Side-chain swaps in a minibinder for S-adenosylmethionine decarboxylase

The target is S-adenosylmethionine decarboxylase proenzyme: MDTKHLKVLGLGDPEIMGDATLVRTFMEKLIKEVGMRPLGEPTVHDVPLDLKKLGVAPFEDEGGVTTQIVGYHTLSTSHAAIHTWPLRKEFHLDLYSCRNFDAKQVEEFIKNYFKCTKTKISNLTYATEW

The starting design is a 77-residue minibinder: GSLSVEEAVERIAQILREAGFEVSEELLEKLRKALEAGDDKELFQAVFEVMYEKNASPEHEFEVTVEVMGALPEFRN

Modelled complex:
């Protein structure tokens, strides 16, 4: 059984990327888009970073605190992970599945959800024969 | 999980070192406290602080994040 790997790097709406509730909803909807039944809820964390404390100059104009979102959902046959950087208007998404899915449909769902202006997409198949 | 807290701390430290980040004793203590508490938010905060201090690229940060996420089931039981 082959593993499918979809990797998406996207530029989009920072208000969506920085909202843990909206990212959690995205993860729930993504699983449905790939045709998987959820075994539970995705794990999503908002991670605030104090940019002044960290000394990261380009981000100090954003009020001193930014929130990154990490999310993941592990299923019996699949794995999805996302990490957002709202100050960069950027997110990265990995989706692994041992089941086929319509990559183009999933790509369009992702682009529409985050209101993407640009994306870089890799769609790979790994053979799992030993 | 199948890992003790000490083993989990070293696993995460190894992920960071392989990615090119220094792992201080202060970071190790933060990781230990987060893992002992089962506090994934504090765990990721400690990891992200190191990567932001070194101005890592978003792609590099994501690679580390994915490796830590993949290891979490081994830590949580």
């Amino acid at each position: 059984m082959d593993t499918k790997h979809l990797k998406v790097l996207g530029l989009g709406d920072p208000e969506i990327m920085g909202d843990a509730t909206l990212v959690r909803t995205f993860m729930e909807k993504l699983i449905k888009e790939v045709g998987m039944r959820p075994l539970g809820e995705p794990t999503v964390h908002d991670v605030p970073l104090d940019l002044k404390k960290l000394g990261v100059a380009p981000f100090e104009d954003e009020g001193g605190v930014t929130t990154q979102i990490v999310g993941y959902h592990t299923l019996s046959t699949s794995h999805a992970a996302i990490h957002t950087w709202p100050l960069r208007k950027e997110f990265h998404l990995d989706l692994y599945s041992c089941r086929n899915f319509d990559a183009k449909q999933v790509e369009e769902f992702i682009k529409n959800y985050f209101k993407c202006t640009k994306t870089k997409i890799s769609n790979l198949t790994y053979a799992t024969e030993w | 999980g199948s890992l003790s807290v000490e083993e989990a701390v070293e696993r995460i430290a190894q992920i960071l070192r392989e990615a090119g980040f220094e792992v201080s004793e202060e970071l190790l203590e933060k990781l230990r406290k987060a893992l002992e508490a089962g506090d994934d938010k504090e765990l990721f905060q400690a990891v992200f602080e190191v990567m932001y201090e070194k101005n890592a690229s978003p792609e590099h940060e994501f690679e580390v994040t994915v490796e830590v996420m993949g290891a979490l089931p081994e830590f949580r039981n």

The site lies mostly on the target's strands. It mixes nonpolar residues such as Val47, Leu49 and Val70 with the rings of His45, Tyr72, His83 and Trp85 and charged groups such as Asp46. All structures and binding outcomes here come from computation, and none has been measured.

The starting design, which the model cannot place on the target with confidence, is the first lead. Each mutant is built on the current lead and compared with it, and every swap is in the binder.

P73V makes the design more likely to bind, by the model. The binder now takes a defined position, with Val73 on its fourth helix just grazing target Tyr72 and Thr74. Such light contact explains little, so the benefit may come from removing a proline, which tends to disrupt helices. This mutant becomes the current lead.

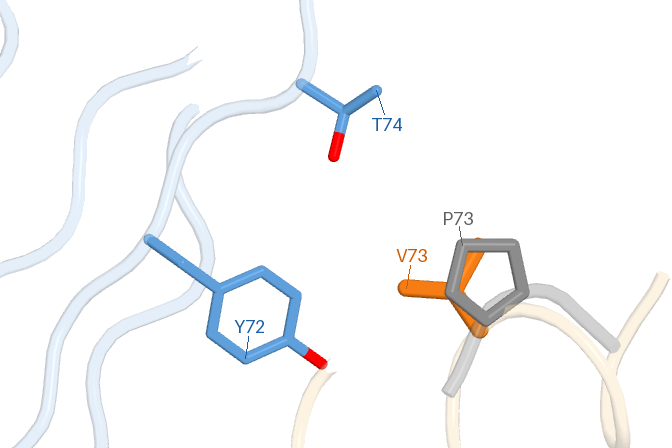
P73V, with the old side chain in gray, the new one in orange, and target Tyr72 and Thr74 in blue. Dashes in these pictures mark polar contacts in a single prediction; the description keeps to bonds found in a majority of the models.

F48D is predicted to diminish binding sharply. In the current lead, Phe48 on the third helix rests against target Val47, Leu49, Gln68, Val70 and His83. With aspartate there, the model finds no reliable placement, probably because a short, charged side chain is costly to bury against this largely nonpolar patch.

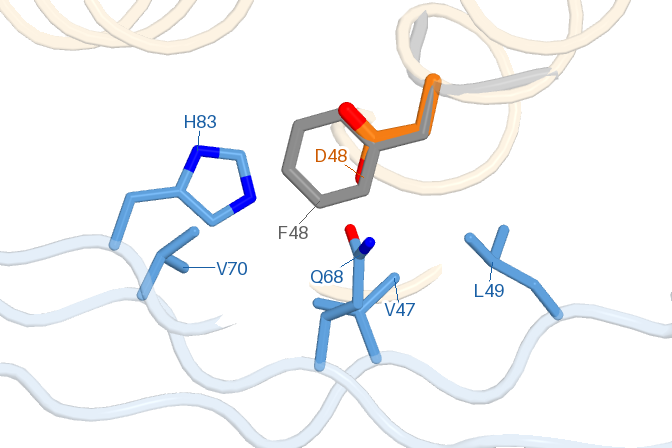
F48D laid onto the earlier design's pose, beside target Val47, Leu49, Gln68, Val70 and His83.

K41N is expected to reduce affinity greatly. The binder's Lys41, also on the third helix, touches target His45 and forms a salt bridge with Asp46. Asparagine is shorter and neutral, and the loss of that charge pair may be why the mutant has no convincing docked position.

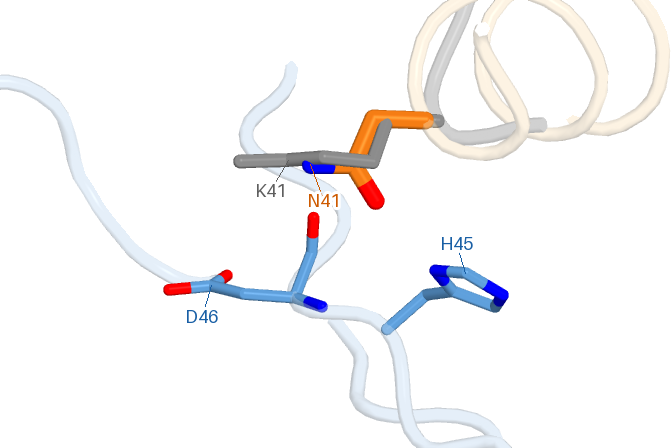
K41N next to target His45 and Asp46.

F48L is predicted to boost binding. The binder's new leucine still meets target Val47 and Leu49, though in this structure it gives up the ring's contacts with Gln68, Val70 and His83. The contacts alone do not explain the gain, but a smaller nonpolar group may let the helix settle more comfortably. F48L joins P73V in the current lead.

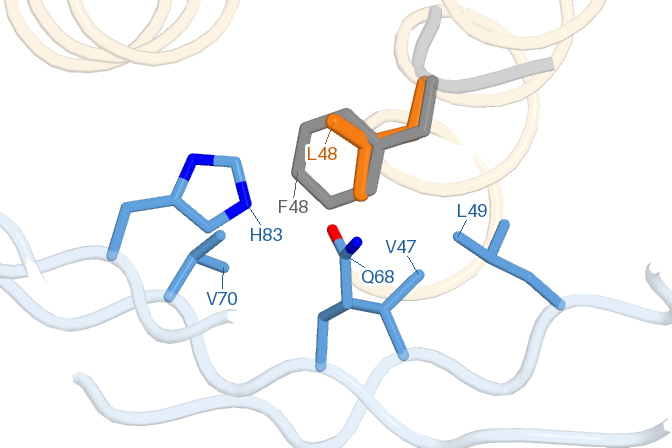
F48L among target Val47, Leu49, Gln68, Val70 and His83.

With K41D/F62Y, the design is far less likely to bind, by the model, and its placement becomes uncertain. The first swap puts a negative charge where the binder's lysine paired with target Asp46. The second adds a hydroxyl to Phe62, a fourth-helix ring nestled among target Ala81, Ile82, His83, His92, Leu93 and Asp94. Repulsion, crowding or both could be responsible.

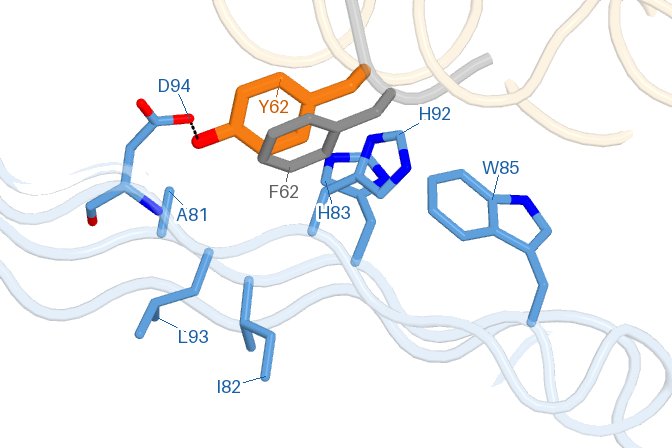
The F62Y swap, with target residues including Ala81, His83, His92 and Asp94.

Q45I leaves predicted affinity about the same. On the binder's third helix, Gln45 touches target Val47 and hydrogen-bonds to the backbone of Pro48, whereas isoleucine simply packs against both. Binder Lys41 also trades contact with target His45 for Pro48. The new packing seems to offset the lost hydrogen bond, and the current lead keeps its glutamine.

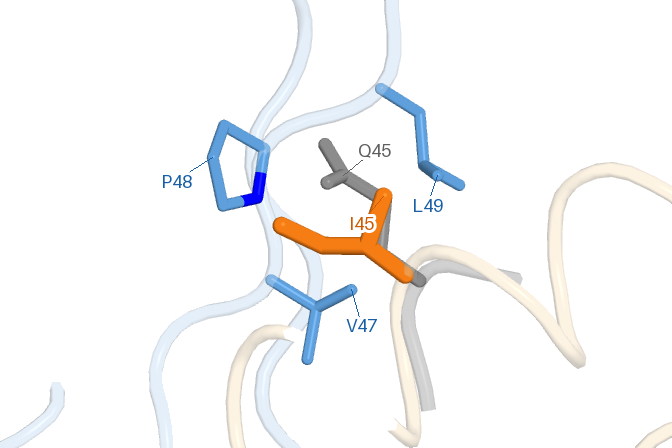
Q45I alongside target Val47, Pro48 and Leu49.

Reduced affinity is expected for P58V/E61D, both on the fourth helix. Valine keeps the proline's contacts with target Trp85, Arg88 and Glu90 and adds His92. Aspartate still touches Trp85 but lacks the glutamate's hydrogen bond to it, and binder Phe44 loses target Val47. The shorter reach at position 61 is a plausible cause, although the two swaps cannot be judged separately.

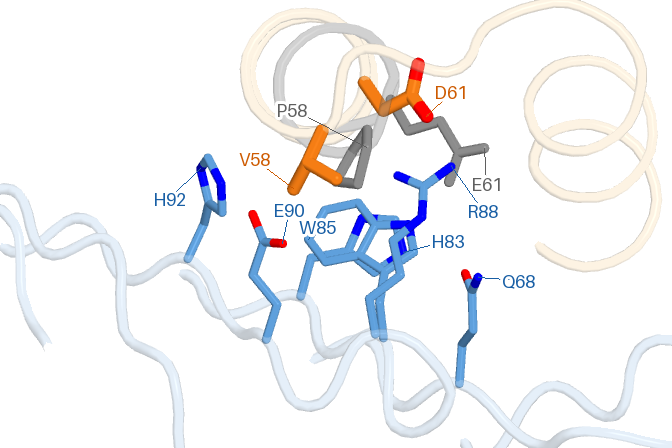
P58V/E61D near target Trp85, Arg88, Glu90 and His92.

Y52W/M69L is predicted to diminish binding severely. Binder Tyr52, on the third helix, lies against target Leu49, Leu51 and Val56, while binder Met69, on the fourth, meets Val70 and Tyr72. Both replacements are hydrophobic, yet no dependable complex emerges. That suggests a problem of shape, from the larger ring, the branched leucine or both.

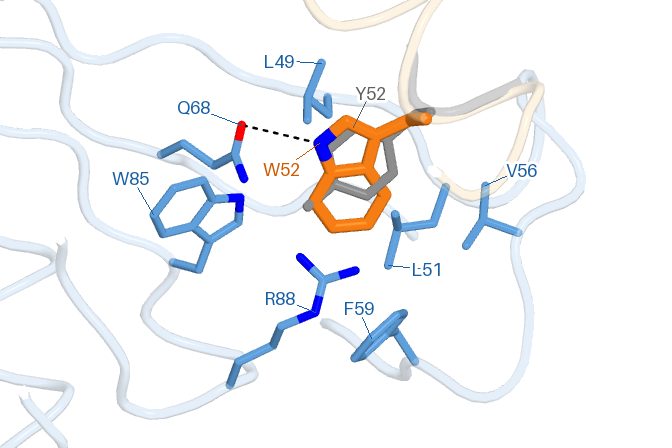
The Y52W swap, with target Leu49, Leu51, Val56 and their neighbors.

By the model, F44D makes the binder much less likely to bind. Phe44 extends from its third helix to cover target His45, Val47 and Val70. Aspartate offers a charge in place of that broad nonpolar face, which probably explains why the mutant cannot be docked with confidence.

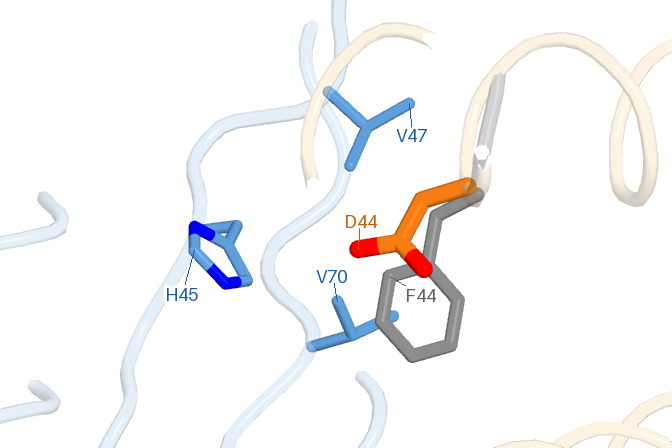
F44D overlaid on the earlier design's pose, facing target His45, Val47 and Val70.

A large reduction in affinity is expected from M69W. The binder's flexible methionine fits against target Val70 and Tyr72, and with tryptophan the model no longer settles on a binding position. A rigid double ring may simply be too bulky for this space.

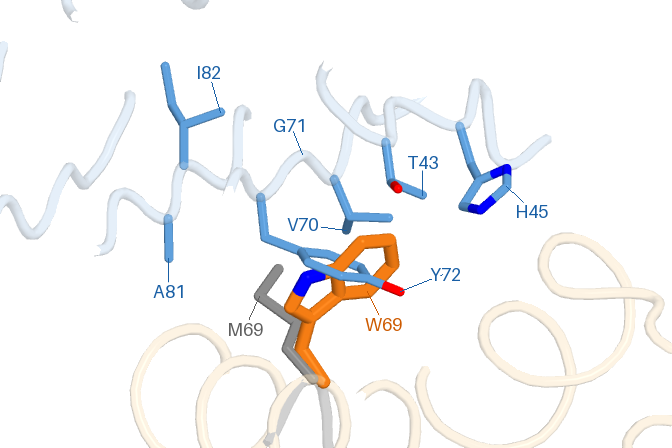
M69W superimposed on the earlier design's pose, with target Val70, Tyr72 and nearby residues.

D40E/E59S is predicted to boost binding substantially. On the third helix, Asp40 only rests against target His45, while the longer Glu40 keeps that contact and hydrogen-bonds to both His45 and Tyr72. On the fourth, Glu59 leans on target His92, while Ser59 just brushes it and Leu9. Elsewhere, binder Pro58 gains target His92, and binder Lys41 and Phe44 lose His45 and Val47, respectively. The new hydrogen bonds are an appealing explanation, but neither swap is tested alone. Both pass into the current lead.

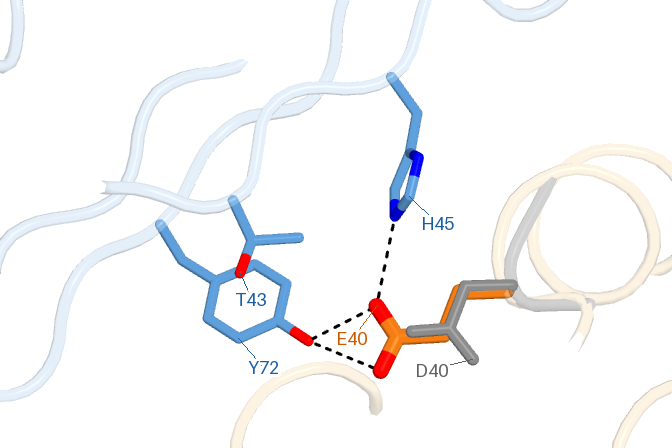
The D40E swap beside target Thr43, His45 and Tyr72.

K41R has little effect on expected affinity. Like the binder's lysine, arginine forms a salt bridge with target Asp46 and a hydrogen bond to its backbone, though it loses the packing against that residue. Taken with the asparagine mutant, this suggests that a long, positive side chain is what matters. The current lead retains lysine.

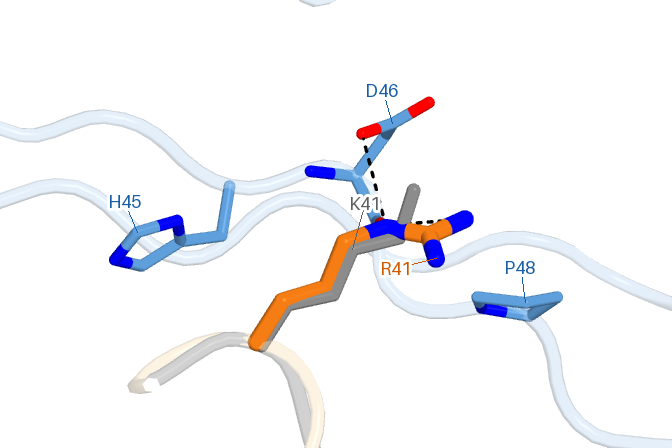
K41R with target His45, Asp46 and Pro48.

The T65M mutant is less likely to bind, by the model. Thr65, on the binder's fourth helix, touches and hydrogen-bonds to target His83, but methionine meets Val70 instead. Binder Tyr52 gains packing and a hydrogen bond with target Gln68, and binder Val73 reaches Thr74. These additions apparently do not make up for leaving His83.

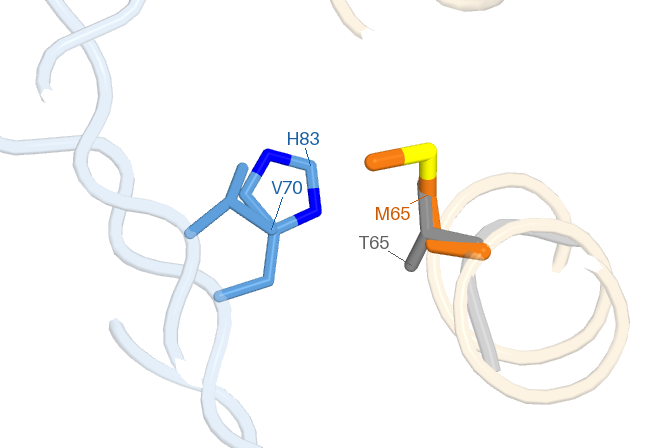
T65M near target Val70 and His83.

Predicted binding is essentially unchanged by E61Q. The binder's glutamine packs against target Trp85 and hydrogen-bonds to it, as glutamate does. Reach and hydrogen bonding therefore seem more important than charge, which also fits the earlier mutant carrying the shorter aspartate. Glu61 stays in the current lead.

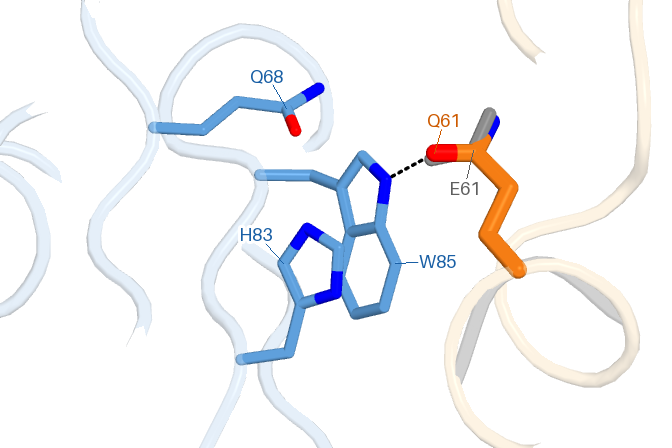
E61Q beside target Gln68, His83 and Trp85.

L48Y/F62L is expected to reduce affinity steeply, and it yields no trustworthy docked structure. In the current lead, Leu48 contacts target Val47, Leu49, Gln68 and His83, where tyrosine would add bulk and a polar hydroxyl. Leucine at binder position 62 would fill less of the space around target Ala81, His83 and His92. Either change could spoil the fit.

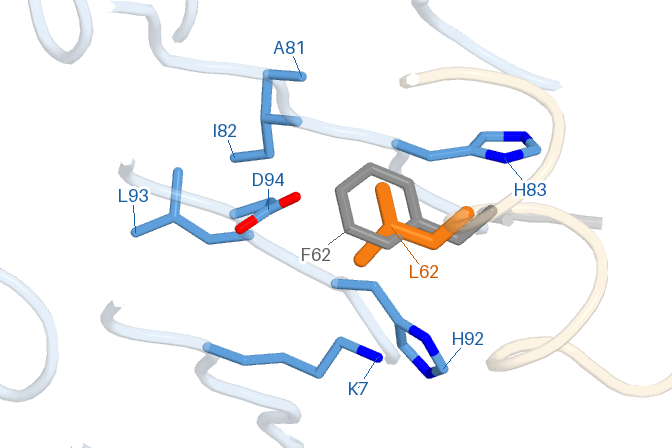
The F62L swap among target residues including Ala81, Ile82, His83 and His92.

F44Y is predicted to diminish binding. The binder's tyrosine keeps the phenylalanine's contacts with target His45 and Val70 but loses Tyr72, while binder Met69 picks up Val70. The setback is milder than with aspartate, suggesting that the ring is useful but the added hydroxyl fits poorly.

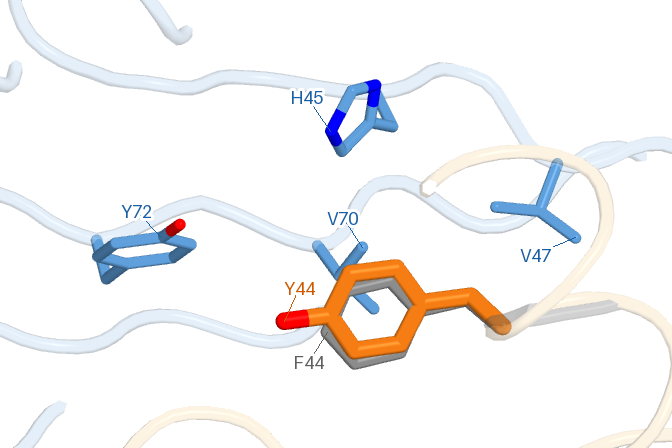
F44Y facing target His45, Val47, Val70 and Tyr72.

F44K leaves the design far less likely to bind, by the model. Without the binder's ring against target His45, Val70 and Tyr72, no clear binding arrangement is found. Charges of both signs fare badly here, so the patch appears to need a nonpolar partner.

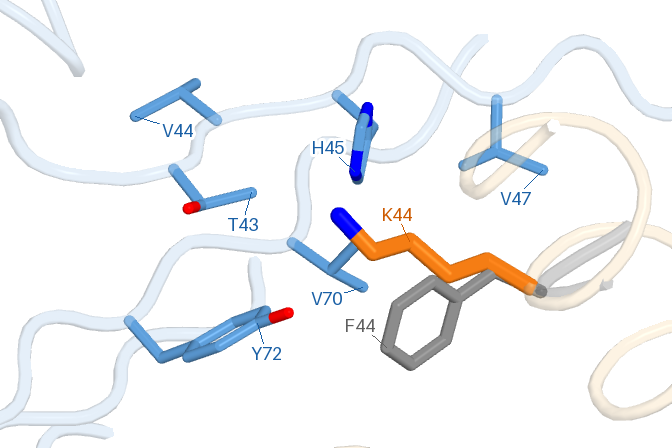
F44K placed on the earlier design's pose, with target His45, Val70, Tyr72 and their neighbors.

The best design overall carries D40E/F48L/E59S/P73V. By the model, it is far more likely to bind than the start, and its interface is predicted with confidence.

Its sequence is: GSLSVEEAVERIAQILREAGFEVSEELLEKLRKALEAGDEKELFQAVLEVMYEKNASPSHEFEVTVEVMGALVEFRN

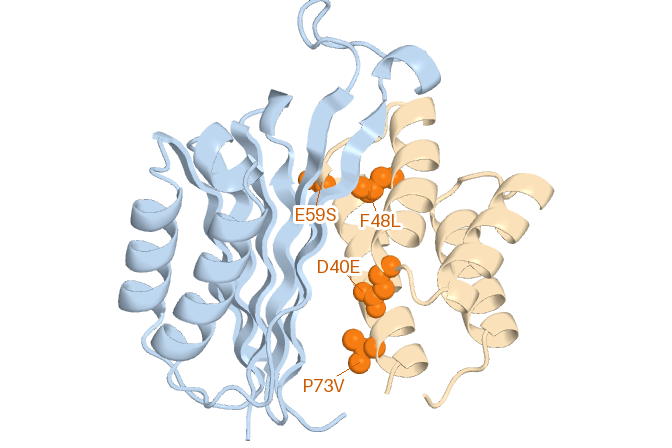
The final complex, with the target in pale blue, the binder in pale orange, and side chains that differ from the start as orange spheres.

For this target, the predictions favor two binder helices carrying nonpolar side chains of well-matched size. On the third helix, that means phenylalanine at 44, facing target His45, Val70 and Tyr72, and leucine at 48, facing Val47 and Leu49. On the fourth, methionine is preferred to tryptophan at 69, and valine to proline at 73. The binder's Tyr52 and Phe62 also make broad modelled contacts and look worth keeping, although each is changed only alongside another swap.

Around this core, the predictions favor polar groups that reach their partners: lysine or arginine at binder position 41 for target Asp46, glutamate or glutamine at 61 for Trp85, and threonine at 65 for His83. Glutamate at 40, bonding to target His45 and Tyr72, is favored in combination with serine at 59, while position 45 accepts glutamine or isoleucine. The changes to avoid, by the model, are a charge at 44, an aspartate at 48, a hydroxyl on the ring at 44, a bulky ring at 69, and loss of the positive charge at 41.